Side-chain swaps in a nanobody against a Bacteroides YdhG-like protein

The target was a YdhG-like domain-containing protein from an unclassified Bacteroides, possibly a single domain of it. The site spanned a helix near the N-terminus, several strands and their adjoining loops.

Target sequence: MNDDPKVIEYINAAQSHQKEIMLTIRKMIFELVPDVGEAIKWGTPVYSRIKNICYMAAFKKHVTFAFYNGQMLKDPDGILEGTGKMMKHIKFKKIEDVDQEQIKKWILEGFYV

Starting nanobody (VHH): EVQLVESGGGLVQPGGSLRLSCAASGFTLEDYNMSWVRQAPGKGLEWVSYISDSGNIINYADSVKGRFTISRDNSKNTLYLQMNSLRAEDTASYYCARIDEGSSPPDVWGQGTLVTVSS

Backbone model:
């Protein structure tokens, strides 16, 4: 098992709708990357293979899902946000904002491409 | 303009207590997730504690859990770390750090405050 109970504690402390978003993202990651490393780094959940690939964090009004090398992801519609040169993120305010088809593609690209 | 300033460090005996403060200026502390990070002499950085912007998510490194308490006072724009039952291995410079959604690790750091736990 690659899971980390401290990540579960983080998710369970969030507001109900944020918890739902984070559990959905986590489920997609483990389904697509069964050998993924999961840990708390700098206080937030981080997912890795060889290196850190993505993280998620709860804020007052949203959940952020971010990719450390996000500029390498295919994003022709410009959905990903970022003020830095490498890292890109997306914000979810509610579960309906989570486009699972798109998020799964980015998870696969981040971990395998 | 954006600045974090830690205070409250010092020399303390094992088993003692200290309260660290981190005063924020140039931004509203309430809008950010925050962490405490420490660096023992000659060692790398060790994350200590995290508090979310709403204050509902709080977590700690296993090495300090049950002994340290993170808190924030938004009216004073200040983050705190209450350190109880101090041990020699807690000797370190303690930094507060601001977390932006586009930054992991944190984007803004204080200068640090030295805590020495010694007989």
């Amino acid at each position: 098992m690659n899971d980390d109970p401290k990540v579960i504690e983080y998710i369970n402390a969030a507001q109900s709708h944020q918890k739902e978003i984070m559990l959905t993202i986590r489920k997609m990651i483990f389904e697509l990357v069964p050998d993924v490393g999961e840990a708390i780094k700098w206080g937030t959940p981080v997912y890795s293979r060889i290196k850190n690939i993505c993280y998620m964090a709860a804020f007052k009004k949203h959940v952020t899902f971010a990719f450390y090398n996000g500029q390498m992801l295919k994003d022709p519609d410009g959905i990903l946000e970022g003020t830095g040169k490498m890292m890109k993120h997306i914000k979810f305010k509610k579960i309906e904002d989570v486009d699972q088809e798109q998020i799964k593609k980015w998870i696969l690209e981040g971990f395998y491409v | 303009e954006v600045q974090l300033v830690e205070s409250g460090g010092g020399l303390v005996q094992p088993g003692g207590s200290l309260r660290l403060s981190c005063a924020a200026s140039g931004f509203t502390l309430e809008d950010y997730n925050m962490s405490w990070v420490r660096q023992a002499p000659g060692k790398g950085l060790e994350w200590v504690s995290y508090i979310s912007d709403s204050g509902n998510i709080i977590n700690y490194a296993d090495s300090v859990k049950g002994r340290f308490t993170i808190s924030r006072d938004n009216s004073k724009n200040t983050l705190y770390l209450q350190m109880n039952s101090l041990r020699a291995e807690d000797t370190a410079s303690y930094y507060c750090a601001r977390i932006d959604e586009g930054s992991s690790p944190p984007d803004v750091w204080g200068q640090g405050t030295l805590v020495t736990v010694s007989s």

Numbering runs sequentially along each chain and follows no antibody scheme. All complexes were modelled, and the outcomes are predictions from those models, not measurements.

At the start, the nanobody's framework residues Val37, Leu45, Trp47 and Trp109 gathered around target Trp42, helped by CDR3. CDR2 lay against target Tyr10 and Gly43 and joined CDR1 at target Phe59 and Lys60, while CDR3 reached across the strands to target Lys91. Each variant was built on, and compared with, the best design so far, called the current lead.

1. Y50W, in CDR2, was predicted to bind far more weakly than the starting design. The tyrosine had rested against target Tyr10, Gly43 and Thr44 and hydrogen-bonded to Tyr10. Tryptophan kept the packing without the bond, and binder Ser35 and Ser104 lost their bonds to the target's Trp42 backbone and Tyr68, respectively. The larger ring may have pushed the surfaces out of register.

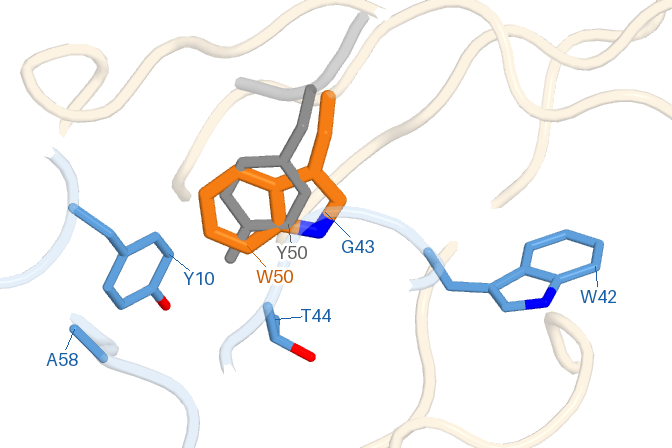
Y50W near target Tyr10, Gly43 and Thr44, with the old side chain gray, the new one orange and target residues blue. These views use one predicted model apiece and draw its polar contacts as dashes; the discussion ignores those that don't recur across predictions.

2. With N33H, in CDR1, predicted affinity was lower. Like asparagine, histidine bonded to the backbone of target Ala58 and touched target Phe59, so the local contacts did not explain the drop. Farther away, binder Asn56 lost its hydrogen bond to the target's Ala13 backbone.

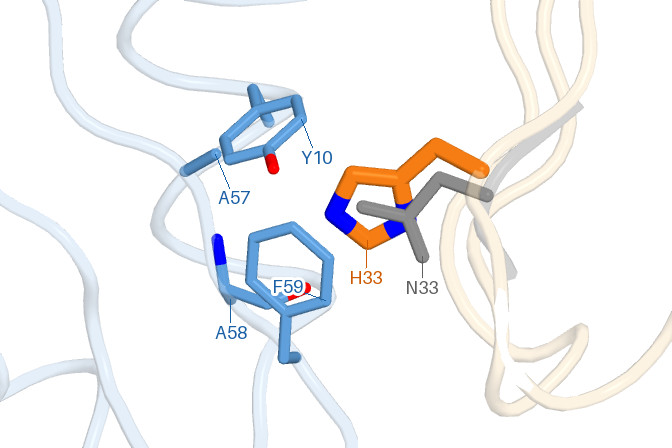
N33H beside target Ala58 and Phe59.

3. The CDR3 swap G102V scored about level with the current lead and was not kept. Glycine had only grazed target Tyr55, Met87 and His89, whereas valine settled against His89. Binder Glu101 gained contact with target His62, but binder Ser35 lost its bond to the target's Trp42 backbone, so gains and losses may have cancelled.

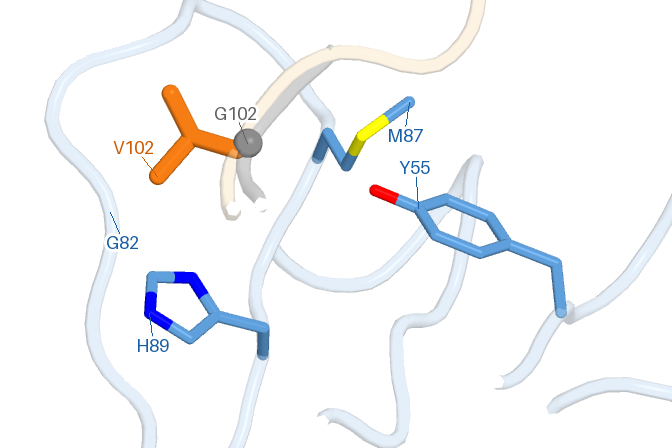
G102V among target Tyr55, Met87 and His89.

4. E30D, in CDR1, was predicted to bind more tightly and became the current lead. Aspartate made the same backbone hydrogen bond and salt bridge with target Lys60 as glutamate had. No new contact accounted for the gain, though a shorter acid may give up less freedom when it pairs with a lysine.

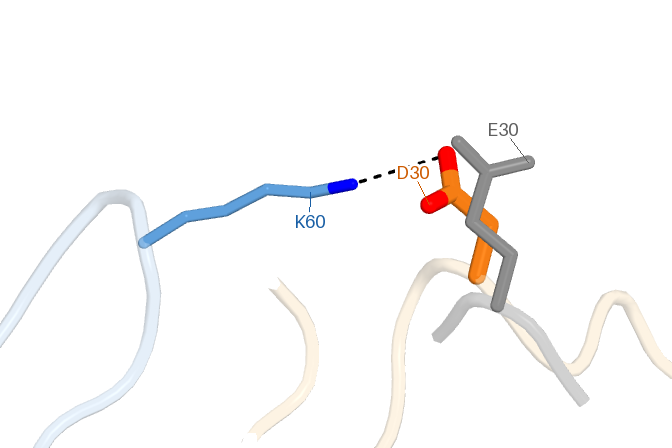
E30D next to target Lys60.

5. I57G + I99V + S103G scored far below the current lead, and the model could not place it reliably on the target. In CDR2, Ile57 had covered target Tyr10, Ala13 and Ala14, while Ile99 and Ser103 in CDR3 had made only marginal contact. Stripping the hydrophobic cover from the helix was a plausible cause, but the swaps were not tested separately.

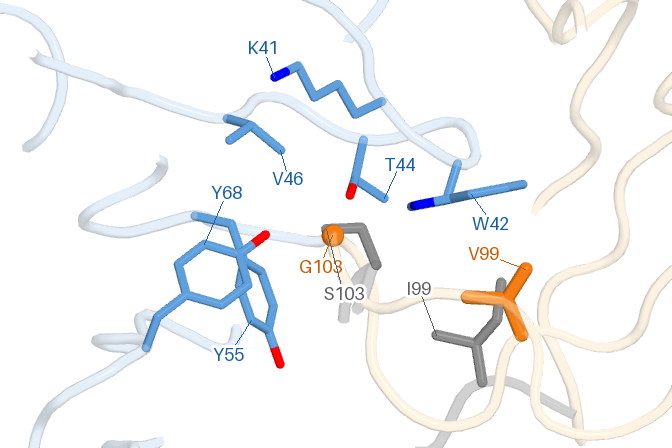
S103G and I99V, with target residues including Trp42, Tyr55 and Tyr68.

6. Predicted affinity was higher with P105L, in CDR3, and the swap was carried forward. The proline, though against target Trp42 in the starting model, had no stable partner in the current lead. Leucine reached target Met87, a good match between flexible nonpolar side chains. Binder Glu101 also traded its backbone bond to target Tyr55 for bonds to target His62 and Thr64, so releasing proline's constraint on the loop may have contributed.

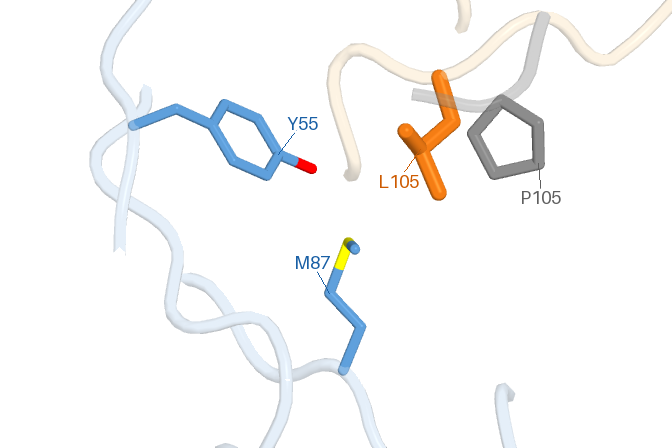
P105L near target Tyr55 and Met87, with the old binder laid onto the new pose.

7. D100F, also in CDR3, was predicted to bind more weakly. Aspartate had merely brushed target Phe59, and the new ring found no lasting contact, which probably left its hydrophobic surface unused. Elsewhere, binder Leu45 came away from target Trp42 and binder Ser54 from target Lys60.

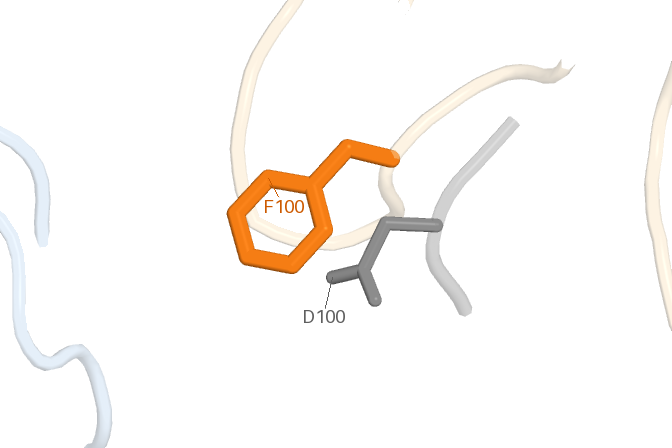
D100F, with no target residue close enough to be drawn.

8. D53P, in CDR2, left predicted affinity about the same and was not adopted. Aspartate had lain against target Phe59 and Lys60 and bonded to the Lys60 backbone; proline kept only the packing on Lys60. Other binder residues may have compensated, since Asp31 formed a salt bridge with that lysine and Ile99 moved onto Phe59.

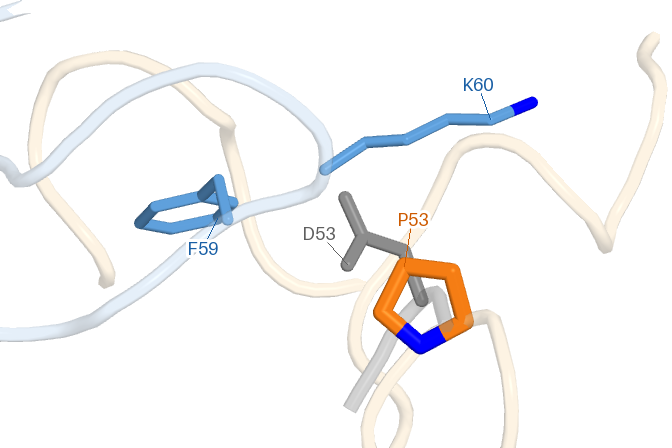
D53P beside target Phe59 and Lys60.

9. Y50Q scored on a par with the current lead, which kept its tyrosine. Glutamine retained contact with target Gly43 but gave up target Tyr10 and Thr44, including the hydrogen bond to Tyr10. That bond therefore looked dispensable, making bulk the likelier reason for tryptophan's earlier penalty at this CDR2 position.

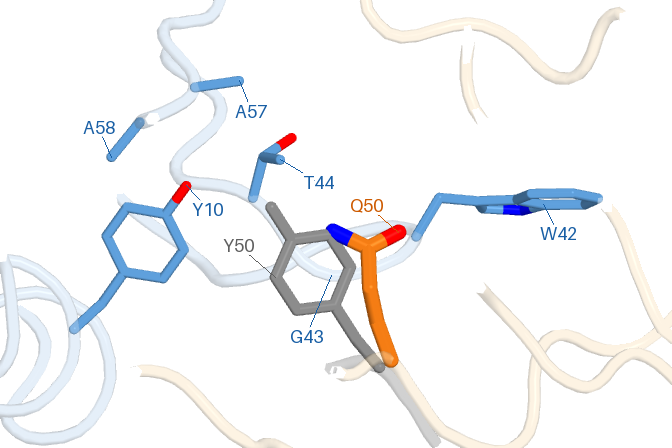
Y50Q near target Tyr10, Gly43 and Thr44.

10. For D53E + I57L + L105F, predicted affinity was far lower. In CDR2, Glu53 preserved the aspartate's contacts and Leu57 lost target Ala14; in CDR3, Phe105 still met target Met87. Also gone were the salt bridge from binder Asp30 to target Lys60, the packing of binder Leu45 on target Trp42, and the bond from binder Tyr50 to target Tyr10. Modest changes of shape may have added up to a poor fit, with no single swap identifiable as the cause.

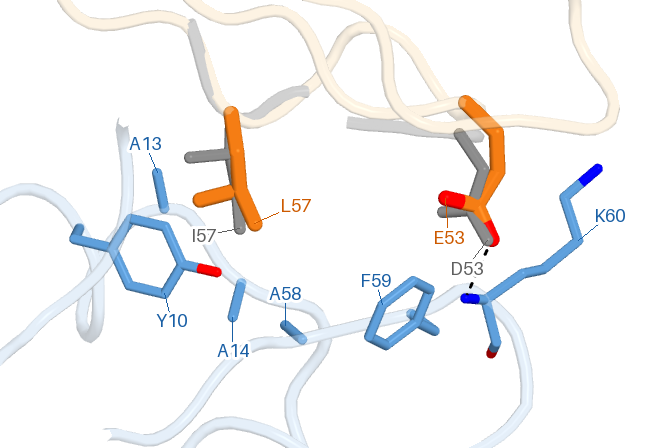
I57L and D53E, with target Tyr10, Ala13, Ala14, Phe59 and Lys60.

11. D53R scored far below the current lead and gave no dependable binding pose. A long, positive side chain had replaced the small acid nestled against target Phe59 and Lys60. Since neutral proline was tolerated, crowding or repulsion from the lysine seemed a better explanation than loss of the negative charge alone.

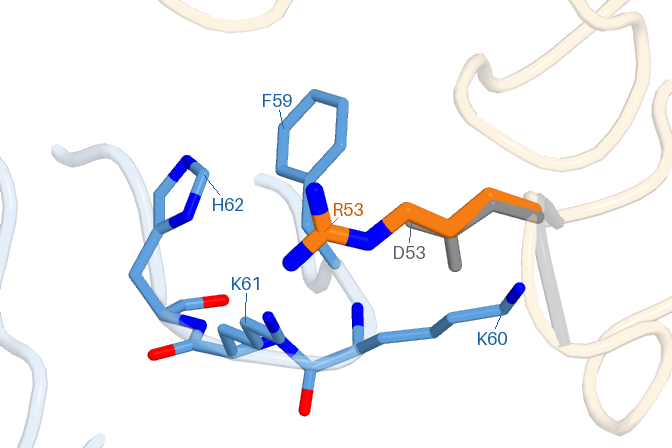
D53R laid onto the earlier design's pose, near target Phe59, Lys60, Lys61 and His62.

12. E101T + S104A + P106M, all in CDR3, was predicted to bind more tightly and became the current lead. Thr101 kept the packing on target Phe59 and the backbone bond to target His62, while giving up glutamate's salt bridge with target Lys91. Position 104 moved from target Tyr55 to Phe59, and Met106 took over proline's contact with target Trp42, although binder Trp109 lost touch with that ring. A less polar loop may have suited this aromatic surface, but the credit belonged to the swaps as a set.

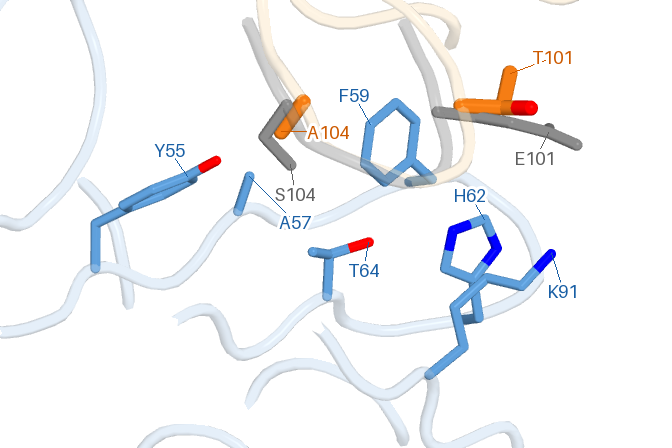
E101T and S104A among target Tyr55, Phe59, His62 and Lys91.

13. Predicted affinity was far lower with N33D, and no trustworthy pose emerged. The CDR1 asparagine had touched target Phe59 and hydrogen-bonded to the backbone of target Ala58. Asparagine and histidine can both donate a hydrogen bond to a backbone carbonyl, whereas charged aspartate cannot. That difference, plus the cost of burying a charge, could explain why this swap fared worse than N33H.

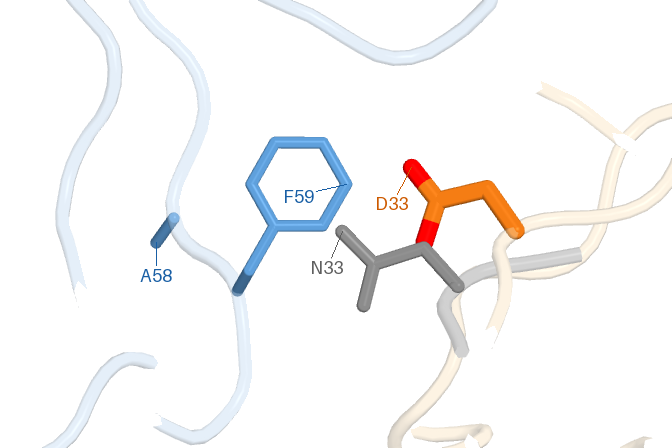
N33D beside target Ala58 and Phe59.

14. N33D + I57L + D100T, one swap in each CDR, was predicted to bind far more weakly and could not be placed with confidence. In the current lead, Asn33 had held the target's Ala58 backbone, Ile57 had covered the helix and Asp100 had hardly reached target Phe59. N33D alone had already produced such a result, so little could be learned about its companions.

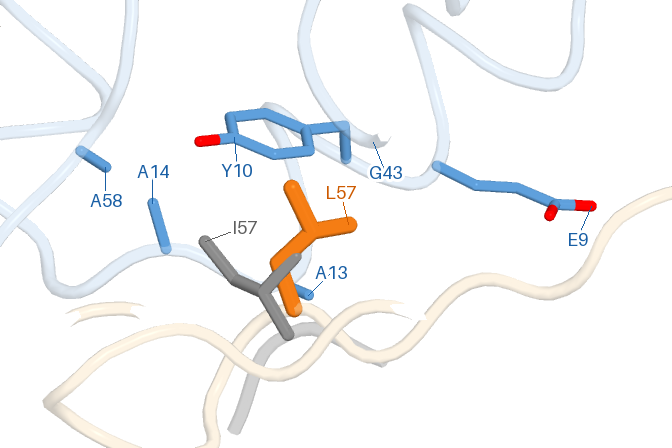
I57L near target Tyr10, Ala13 and Ala14, with the variant laid onto the earlier design's pose.

15. The CDR2 variant N59D scored far below the current lead. Asparagine had sat against target Gly43 and bonded to its backbone; aspartate only skimmed target Ile40. Polar links from the binder to target Tyr10 and Ala13 disappeared too, as did Asp30's salt bridge with target Lys60. As at position 33, the target's backbone probably needed a hydrogen-bond donor.

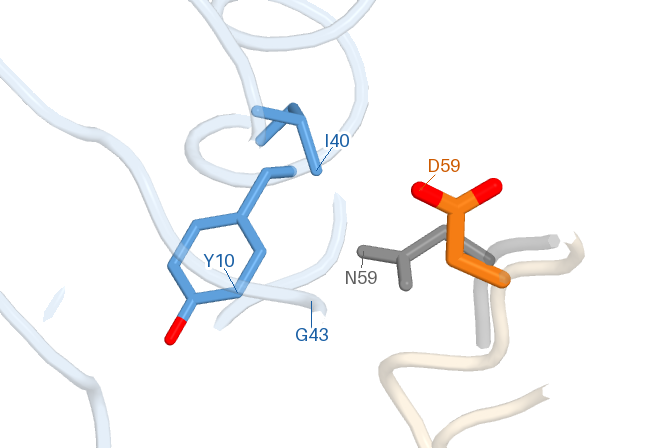
N59D near target Tyr10, Ile40 and Gly43.

16. D31N + D53N + G102A had far lower predicted affinity. In CDR1, position 31 lost its faint contact with target Lys60, and in CDR2, position 53 went from packing and hydrogen bonding to scarcely touching that lysine. In CDR3, Ala102 kept the backbone bond to target Thr64 and added one to target His89. Removing neighbouring acids around Lys60 was a likely cause, though none of these swaps was tested alone.

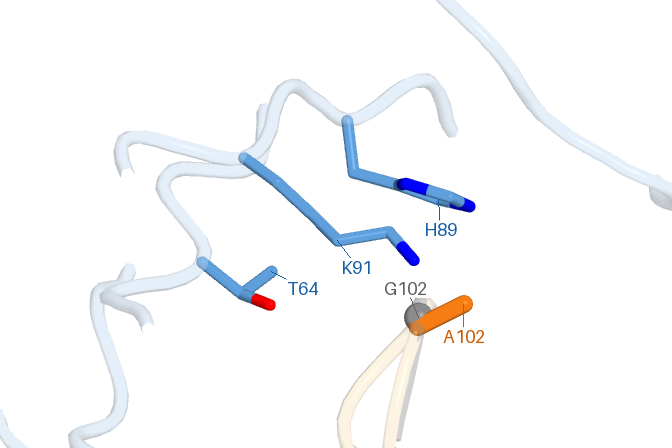
G102A beside target Thr64, His89 and Lys91.

17. With G102D, predicted affinity was essentially unchanged, and the current lead stood. Aspartate kept glycine's backbone bond to target Thr64, leaned on target His89 and formed a salt bridge with target Lys91. Meanwhile, binder Ser54 lost contact with target Lys60, and binder Asn56 its bond to target Ala13. Those losses, or the cost of taking water from the charges, may have offset the new pairing.

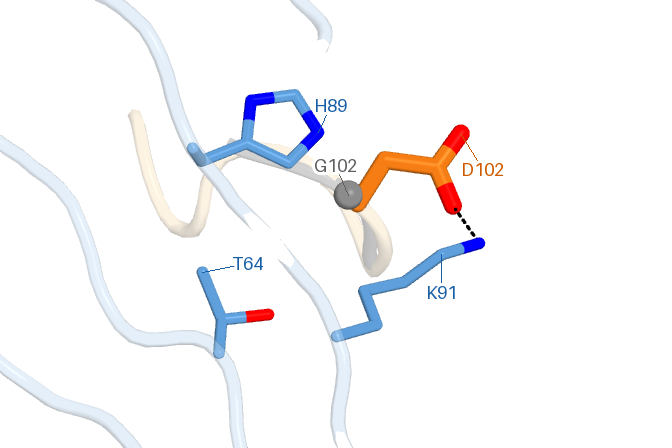
G102D beside target Thr64, His89 and Lys91.

The best design overall was variant 12, carrying E30D + E101T + S104A + P105L + P106M. It was predicted to bind far more tightly than the starting nanobody, and its interface was modelled with confidence.

Final sequence: EVQLVESGGGLVQPGGSLRLSCAASGFTLDDYNMSWVRQAPGKGLEWVSYISDSGNIINYADSVKGRFTISRDNSKNTLYLQMNSLRAEDTASYYCARIDTGSALMDVWGQGTLVTVSS

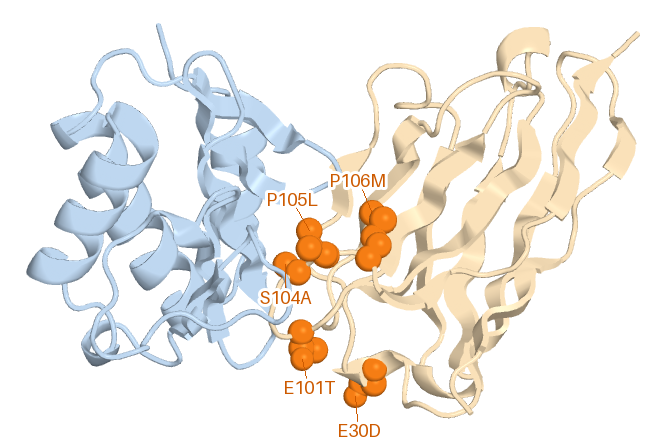
The whole final complex, with the target pale blue, the binder pale orange and the side chains that differ from the start as orange spheres.

Taken together, the predictions favored nonpolar cover for the target's exposed hydrophobic residues. Binder Val37, Leu45, Trp47 and Met106 surrounded target Trp42, binder Leu105 met target Met87, and the small Thr101 and Ala104 lay against target Phe59. The CDR3 backbone added hydrogen bonds to target Tyr55, His62 and Thr64. Binder Ile57 covered the helix, and every variant that replaced it scored far lower, though always with other swaps present.

For the polar contacts, the models preferred a short acid at binder position 30, facing target Lys60, and a compact residue at 53, either aspartate or proline. They favored asparagine at binder positions 33 and 59, where neutral amides bonded to the target's backbone. Position 50 accepted tyrosine or glutamine, and position 102 took valine or aspartate without benefit, so a salt bridge to target Lys91 appeared optional. The predictions argued against aspartate at binder position 33 or 59, arginine at 53 and tryptophan at 50, and less strongly against histidine at 33 and phenylalanine at 100.